# A two-helix minibinder against an AbiEi domain protein

A phenylalanine in a loop near the start of the target chain marked one end of this site, beside a leucine-rich helical surface. The target was the transcriptional regulator AbiEi antitoxin N-terminal domain-containing protein from Sphingomonadaceae, possibly just one domain of it. All structures and binding effects here were predicted by computation, not measured.

Target sequence: MPCGGFLPLTAQRLAAALVQNPLGDEVRHVQTKLLPQDLGVIEQTTPEGFALRTSTAERAALELLHLAPKIFGLVEAGLIMESMTLIRPKLMQSLLEQCASIKARRLFLYLAERADLPVIRHLDLDRIDLGVGDRSLVPNGRYVAKYQLLLPKELVDPG

Starting 65-residue binder: MDRPERALRRFLEKLLEQAREAIRKIERAIERRDPDGNSEERERLIAAYRYEEKVYEEILEELDA

The two are predicted to dock like this:
Amino acid sequence: MPCGGFLPLTAQRLAAALVQNPLGDEVRHVQTKLLPQDLGVIEQTTPEGFALRTSTAERAALELLHLAPKIFGLVEAGLIMESMTLIRPKLMQSLLEQCASIKARRLFLYLAERADLPVIRHLDLDRIDLGVGDRSLVPNGRYVAKYQLLLPKELVDPG
Amino acid sequence: MDRPERALRRFLEKLLEQAREAIRKIERAIERRDPDGNSEERERLIAAYRYEEKVYEEILEELDA
Repeated sequence: MPCGGFLPLTAQRLAAALVQNPLGDEVRHVQTKLLPQDLGVIEQTTPEGFALRTSTAERAALELLHLAPKIFGLVEAGLIMESMTLIRPKLMQSLLEQCASIKARRLFLYLAERADLPVIRHLDLDRIDLGVGDRSLVPNGRYVAKYQLLLPKELVDPG
Repeated sequence: MDRPERALRRFLEKLLEQAREAIRKIERAIERRDPDGNSEERERLIAAYRYEEKVYEEILEELDA
């Protein structure tokens, strides 16, 4: 039964597609220094015969959250995260440990906890550097003390 | 009631339109035989946008089901 209106595999495909698009209304950039180049990447062949490197769900989640809120909305990211129930813990742990963005690490952990994703119970949080200091992602947001984030009320307030 | 889902639908529709427009722009550049363009790179980029287009279409179809 999908949570948040998506099947888990659909949420994974959506996240991967969103981080792949280099052009559009807003320029999307997947920074080469955010994550190790080959961790969480798979290669597909398009019907046209071209190799396409796509992010696995684990990588795409961090890449997507890195683009938020400037390029991608936080509430939409939360909705996608609710359906990410098939994230593999060991790969996710490796990505979280090696991600250059404190914001993306904090967002992933908060949103995964909020959605009660299975992966959260298998992560070793002591090994994940969360940095110091508050990160304000929206004006006039709600404060999440555990991760020192200011977020939209839709992602903090109980429904 | 499902305001976040409606917002996500509008966002997906926008992304789908942008992917289609990107494809059209690249196709027009190919038709003009732009001497500064890399033909293989343009075809690879179109293939990537076709993949995105298909993913967005399938997701929107699931949302309508």

Every mutation was in the binder, and each mutant was compared with its parent, the best design at that point.

## The two helices and their edges

The first mutant changed serine 39 to glutamate, at a helix 2 position with no lasting target contact. Upon this mutation, the complex was predicted to form less readily. No reliable binding geometry emerged, and the contacts did not explain the loss.

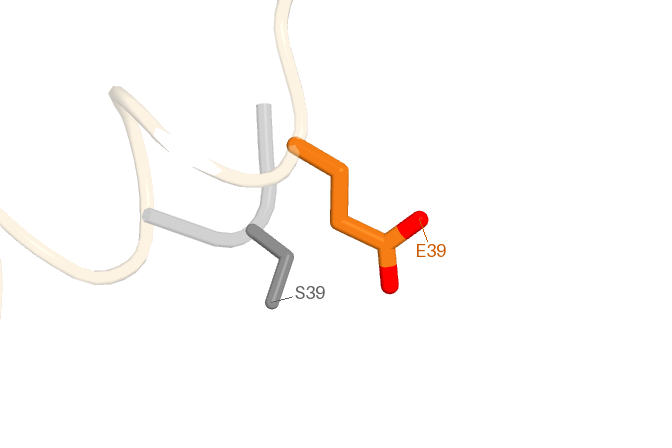
Serine 39 to glutamate, with the old side chain gray and the new one orange; target residues, blue in other close-ups, were too distant to draw. Dashes in these pictures mark polar contacts in a single prediction; only those that persist from model to model count as bonds in the text.

Next came lysine 14 to glutamine with leucine 15 to isoleucine, both in helix 1. Lys14 had no steady partner, while Leu15 rested against target Leu18. Relative to the parent, predicted binding deteriorated. The mutant could not be placed with confidence; a β-branched isoleucine may have suited the helix less well, but either mutation could have been responsible.

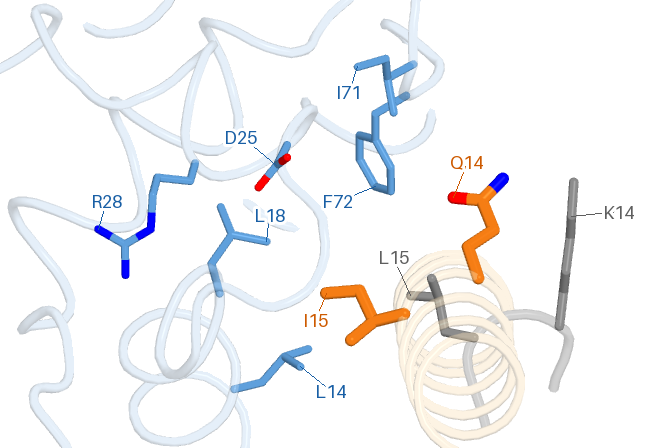
Leucine 15 to isoleucine and lysine 14 to glutamine, with target Leu14, Leu18, Ile71 and Phe72.

Tyrosine 49 to leucine replaced a helix 2 residue that lay against target Pro22 and Leu23 and hydrogen-bonded to the latter's backbone. Once it was made, the modelled interaction was undermined. Its geometry became uncertain, perhaps for want of the flat ring, since aromatic faces stack well on proline.

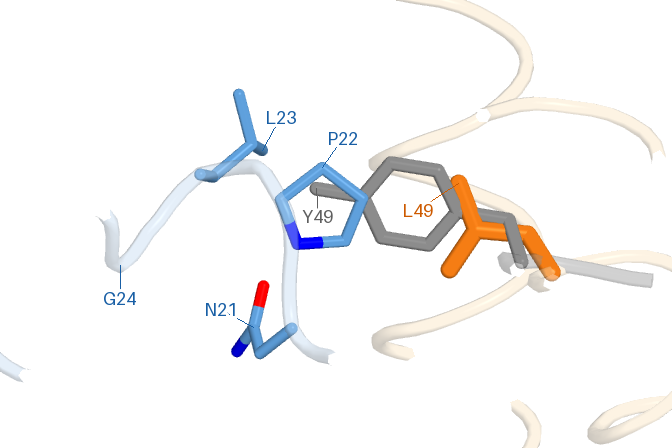
Tyrosine 49 to leucine, beside target Asn21, Pro22, Leu23 and Gly24.

Proline 4 to tyrosine came with glutamate 58 to aspartate. Pro4, early in helix 1, touched target Val75, and Glu58 in helix 2 formed a salt bridge with target Arg13. With both changes, the complex was expected to form less readily. No dependable arrangement appeared, possibly because tyrosine was too bulky or aspartate too short.

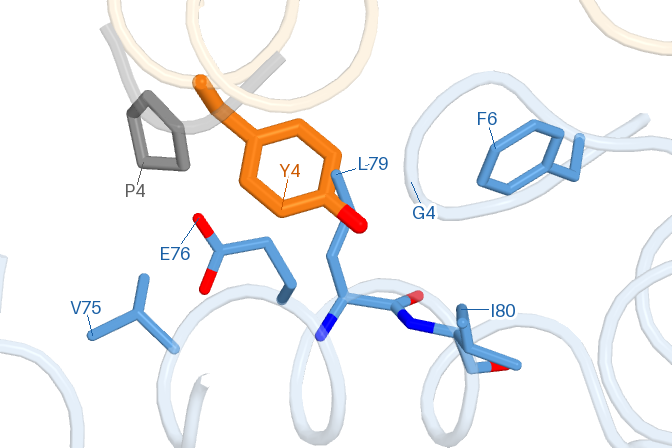
Proline 4 to tyrosine, overlaid on the parent's pose near target Phe6, Val75, Glu76 and Leu79.

Leucine 12 to glutamate and glutamate 40 to phenylalanine altered a helix 1 contact with target Leu14 and a glancing helix 2 contact with target Phe50. Computed binding fell below the parent's, so the starting design stayed in place. The new contacts were unresolved, though a charge against a leucine was a plausible cost.

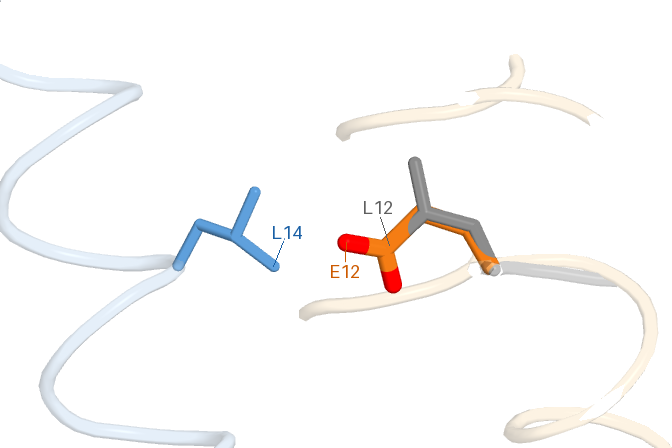
Leucine 12 to glutamate, overlaid on the parent's pose beside target Leu14.

## Across target Phe72, Leu18 and Pro22

Phenylalanine 11 to lysine exchanged a helix 1 ring that leaned on target Phe72 for a flexible, charged chain. With this change made, the predicted interaction was greatly strengthened, and the mutant became the parent. Lys11 kept the contact with target Phe72 and also reached target Leu18. Its methylene groups probably supplied nonpolar contact while letting the amine stay solvated.

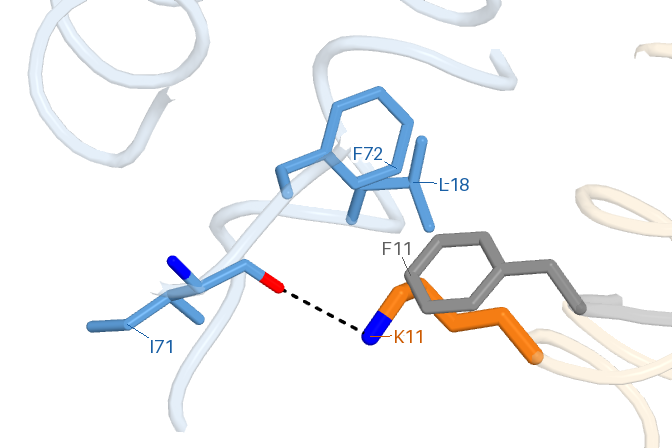
Phenylalanine 11 to lysine, with target Leu18, Ile71 and Phe72.

Leucine 12 to tyrosine was paired with leucine 15 to alanine. Leu12 sat against target Leu14, while Leu15 now only grazed target Leu18. Upon these mutations, the modelled complex formed far less readily. It had no trustworthy pose; crowding at position 12 or lost surface at 15 could have contributed.

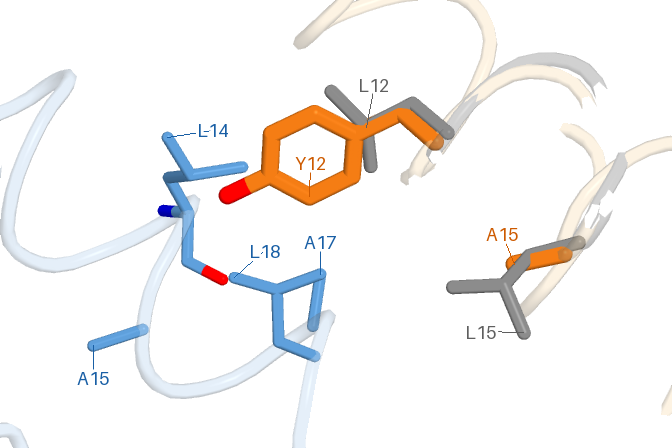
Leucine 12 to tyrosine and leucine 15 to alanine, overlaid on the parent's pose near target Leu14, Ala17 and Leu18.

Glutamate 52 to tyrosine changed a helix 2 residue that touched target Pro22. Relative to the parent, predicted binding stayed about the same, and the mutation was not kept. Tyr52 lay against target Gln20 and Leu52 and hydrogen-bonded to that glutamine, apparently trading one contact for others of similar worth.

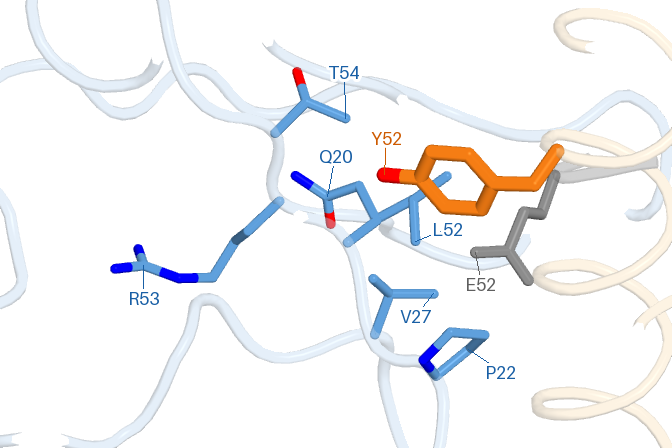
Glutamate 52 to tyrosine, with target Gln20, Pro22 and Leu52.

Glutamate 43 to phenylalanine and tyrosine 49 to valine followed in helix 2. Glu43 had rested on target Phe50, and Tyr49 on target Pro22 and Leu23. Once both were made, the computed interaction was severely undermined, with no settled geometry. Losing the ring at 49 was a likely cause, given the earlier leucine mutant, although Phe43 may have contributed.

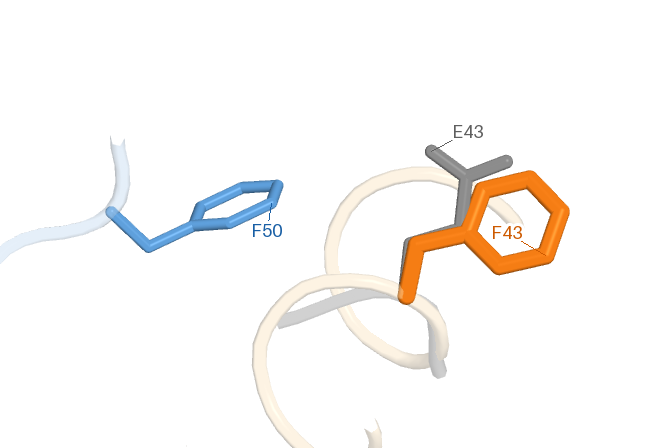
Glutamate 43 to phenylalanine, overlaid on the parent's pose beside target Phe50.

Leucine 15 to lysine came with glutamine 18 to glycine in helix 1. Leu15 brushed target Leu18, and the binder's Gln18 had no consistent partner. With this pair, the complex was predicted to form more readily, and both were carried forward. Lys15 made fuller contact with target Leu18, while Gly18 stayed out of the interface. Lysine's longer reach may have helped, but its effect was not separated from the glycine's.

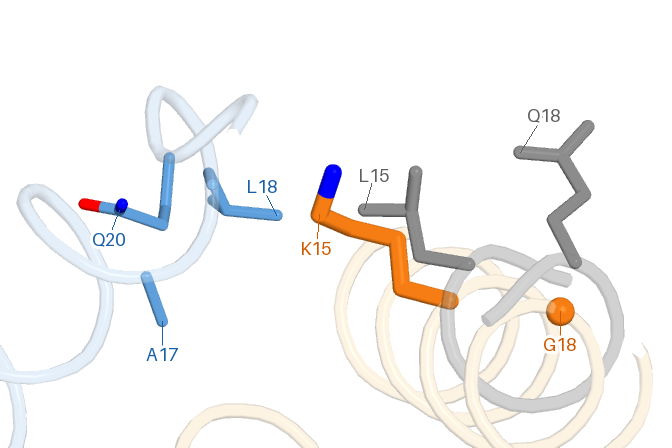
Leucine 15 to lysine and glutamine 18 to glycine, with target Ala17, Leu18 and Gln20.

## The middle of helix 2 and the target strands

Tyrosine 51 to isoleucine removed a side chain that lay across target Gln44 and Leu52 and hydrogen-bonded to the glutamine. Against the new parent, predicted binding deteriorated sharply. No clear placement remained, presumably because isoleucine offered neither the reach nor the hydroxyl for this partly polar surface.

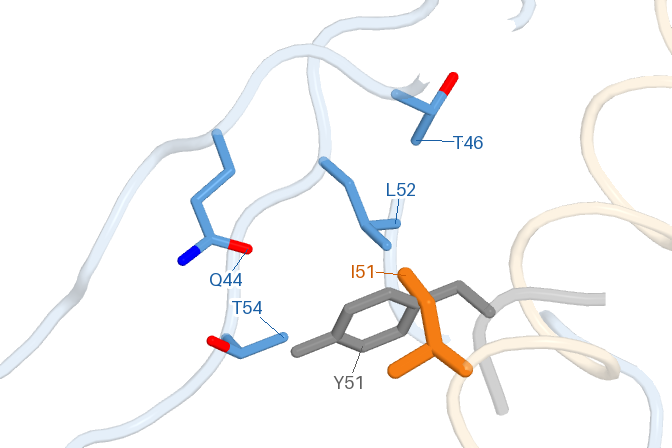
Tyrosine 51 to isoleucine, with target Gln44, Thr46, Leu52 and Thr54.

Lysine 15 to tryptophan was combined with alanine 48 to phenylalanine. Lys15 contacted target Leu18, and Ala48 lightly touched target Pro22 and Leu52. Once these were introduced, the modelled interaction was much weakened. The pose was unresolved, and either large ring might have held the surfaces apart.

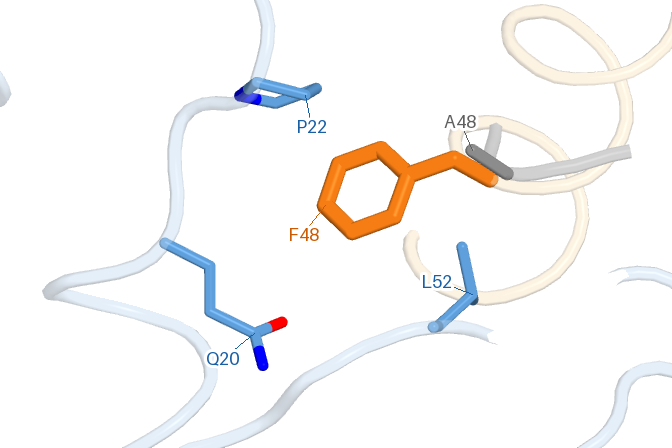
Alanine 48 to phenylalanine, with target Gln20, Pro22 and Leu52.

## The patch around target Phe6 and Leu14

Leucine 63 to tyrosine altered the tail of helix 2, where leucine met target Phe6. Upon this mutation, the complex was expected to form far less readily. No convincing geometry was found, suggesting that a longer, rigid side chain with a polar tip fitted this nonpolar spot poorly.

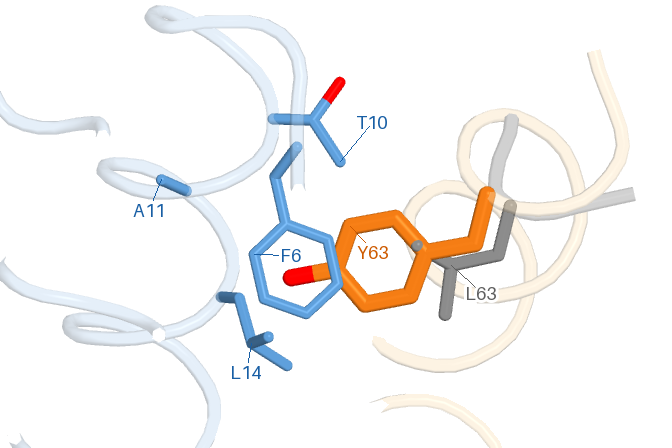
Leucine 63 to tyrosine, overlaid on the parent's pose near target Phe6, Thr10 and Leu14.

Leucine 12 to serine accompanied isoleucine 59 to asparagine. Both old residues touched target Leu14, and Ile59 also met target Arg13. Relative to the parent, computed binding dropped steeply. The binder had no reliable placement, plausibly because small polar groups covered the target leucine poorly, though neither mutation was tested alone.

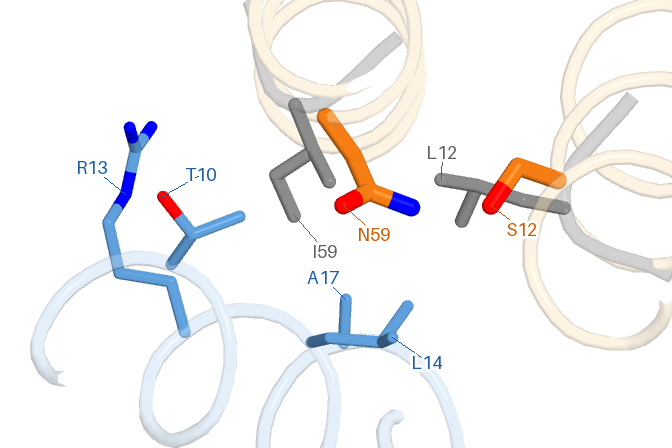
Isoleucine 59 to asparagine and leucine 12 to serine, overlaid on the parent's pose near target Thr10, Arg13 and Leu14.

Tyrosine 51 to arginine came with isoleucine 59 to valine, changing the contacts with target Gln44 and Leu52 and with target Arg13 and Leu14, respectively. With both in place, the predicted interaction was badly undermined. The new contacts were uncertain, but the earlier mutant at 51 made the missing tyrosine the stronger suspect.

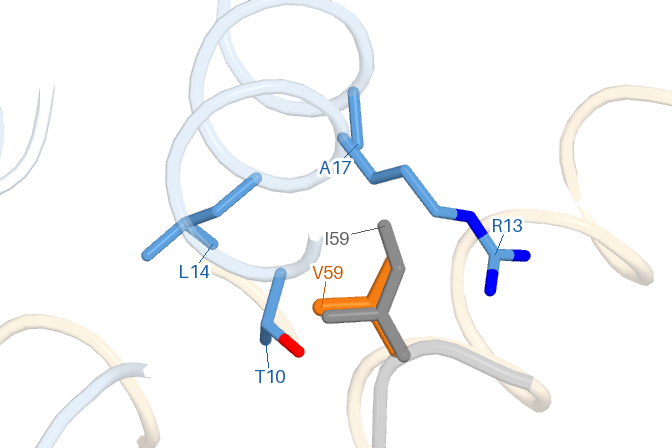
Isoleucine 59 to valine, with target Thr10, Arg13, Leu14 and Ala17.

Alanine 22 to glutamine was paired with isoleucine 59 to alanine. Ala22 in helix 1 had no regular partner, while Ile59 still lay against target Arg13 and Leu14. Upon these changes, the modelled complex formed more readily, and this mutant became the parent. The binder shifted, with Ala59 meeting target Phe6 and Leu14, and Gln22 skimming target Leu23.

Elsewhere, binder Arg3 gained a salt bridge to target Glu154, Leu8 moved from target Phe72 to target Leu79, and Val55 reached target Arg13. Binder Glu5 left target Phe6, and Glu62 lost its salt bridge to target Arg13. A small, helix-favoring alanine may have allowed this reseating, but the gain belonged to the pair.

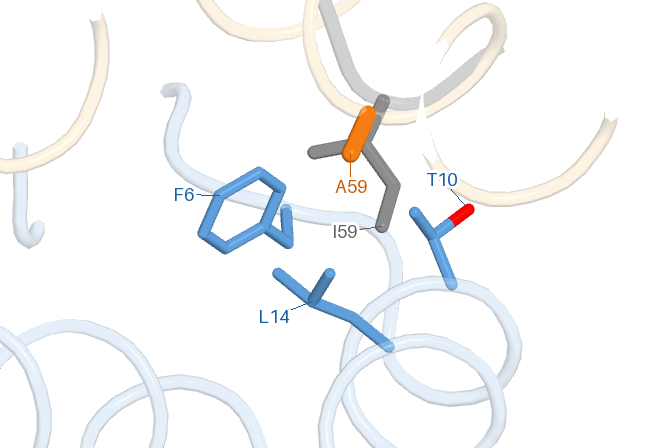
Isoleucine 59 to alanine, with the old binder overlaid on the new pose near target Phe6, Thr10 and Leu14.

## The loops bearing target Ile71 and Pro22

Lysine 11 to valine came with alanine 48 to valine. Lys11 now hydrogen-bonded to the backbone of target Ile71 as well as touching target Phe72, and Ala48 sat against target Pro22. Compared with the parent, predicted binding deteriorated greatly, leaving no dependable pose. Valine's side chain cannot make that hydrogen bond and might have crowded position 48, so either change could have mattered.

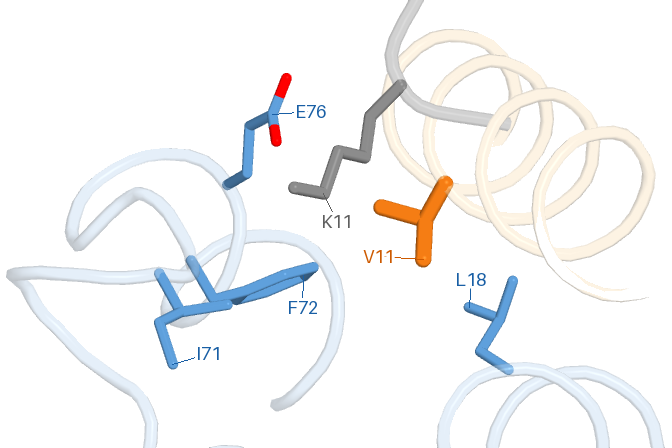
Lysine 11 to valine, with target Leu18, Ile71, Phe72 and Glu76.

Tyrosine 49 to phenylalanine removed only the hydroxyl from the ring lying on target Pro22 and Leu23. Once it was made, the computed interaction was roughly preserved, and the parent was retained. Phe49 kept both contacts, although the salt bridge from binder Arg3 to target Glu154 disappeared. Taken with the leucine and valine mutants, this suggested that the ring mattered more than its hydroxyl.

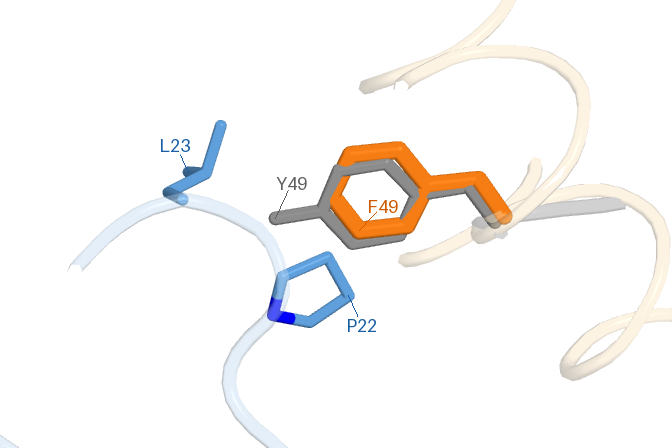
Tyrosine 49 to phenylalanine, with target Pro22 and Leu23.

## The whole interface

The best design carried Lys11, Lys15, Gly18, Gln22 and Ala59. It had a confidently modelled interface and was predicted to bind far better than the start.

Final sequence: MDRPERALRRKLEKKLEGAREQIRKIERAIERRDPDGNSEERERLIAAYRYEEKVYEEALEELDA

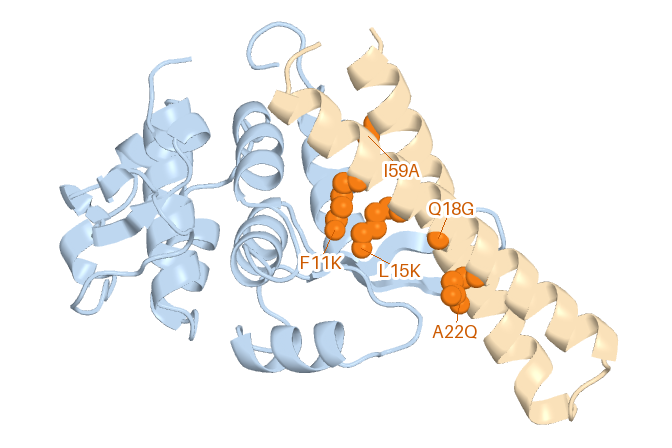
The final complex, with the target pale blue, the binder pale orange and side chains that differed from the start as orange spheres.

On binder helix 1, the predictions favored long, flexible side chains: most clearly lysine at 11, by target Ile71 and Phe72, and, together with Gly18, lysine at 15 against target Leu18. Leu12 covered target Leu14, and every replacement lowered predicted binding, though always alongside another mutation. Leu8, never varied, met target Phe6, Glu76, Leu79 and Ile80.

On helix 2, they favored an aromatic ring at 49 over target Pro22 and Leu23, tyrosine at 51 for target Gln44 and Leu52, and leucine at 63 against target Phe6. Alanine suited position 48 and, in company with Gln22, position 59. Binder Val55 and Tyr56 covered the target helix around Leu14 and Ala17, and Glu62 hydrogen-bonded to target Leu7 and Thr10, but these went untested.

The clearest things to avoid, by these predictions, were aliphatic replacements at 49 or 51, tyrosine at 63 and, for no evident reason, glutamate at 39. Paired mutations also argued, less firmly, against polar residues facing target Leu14 and extra bulk at binder position 48.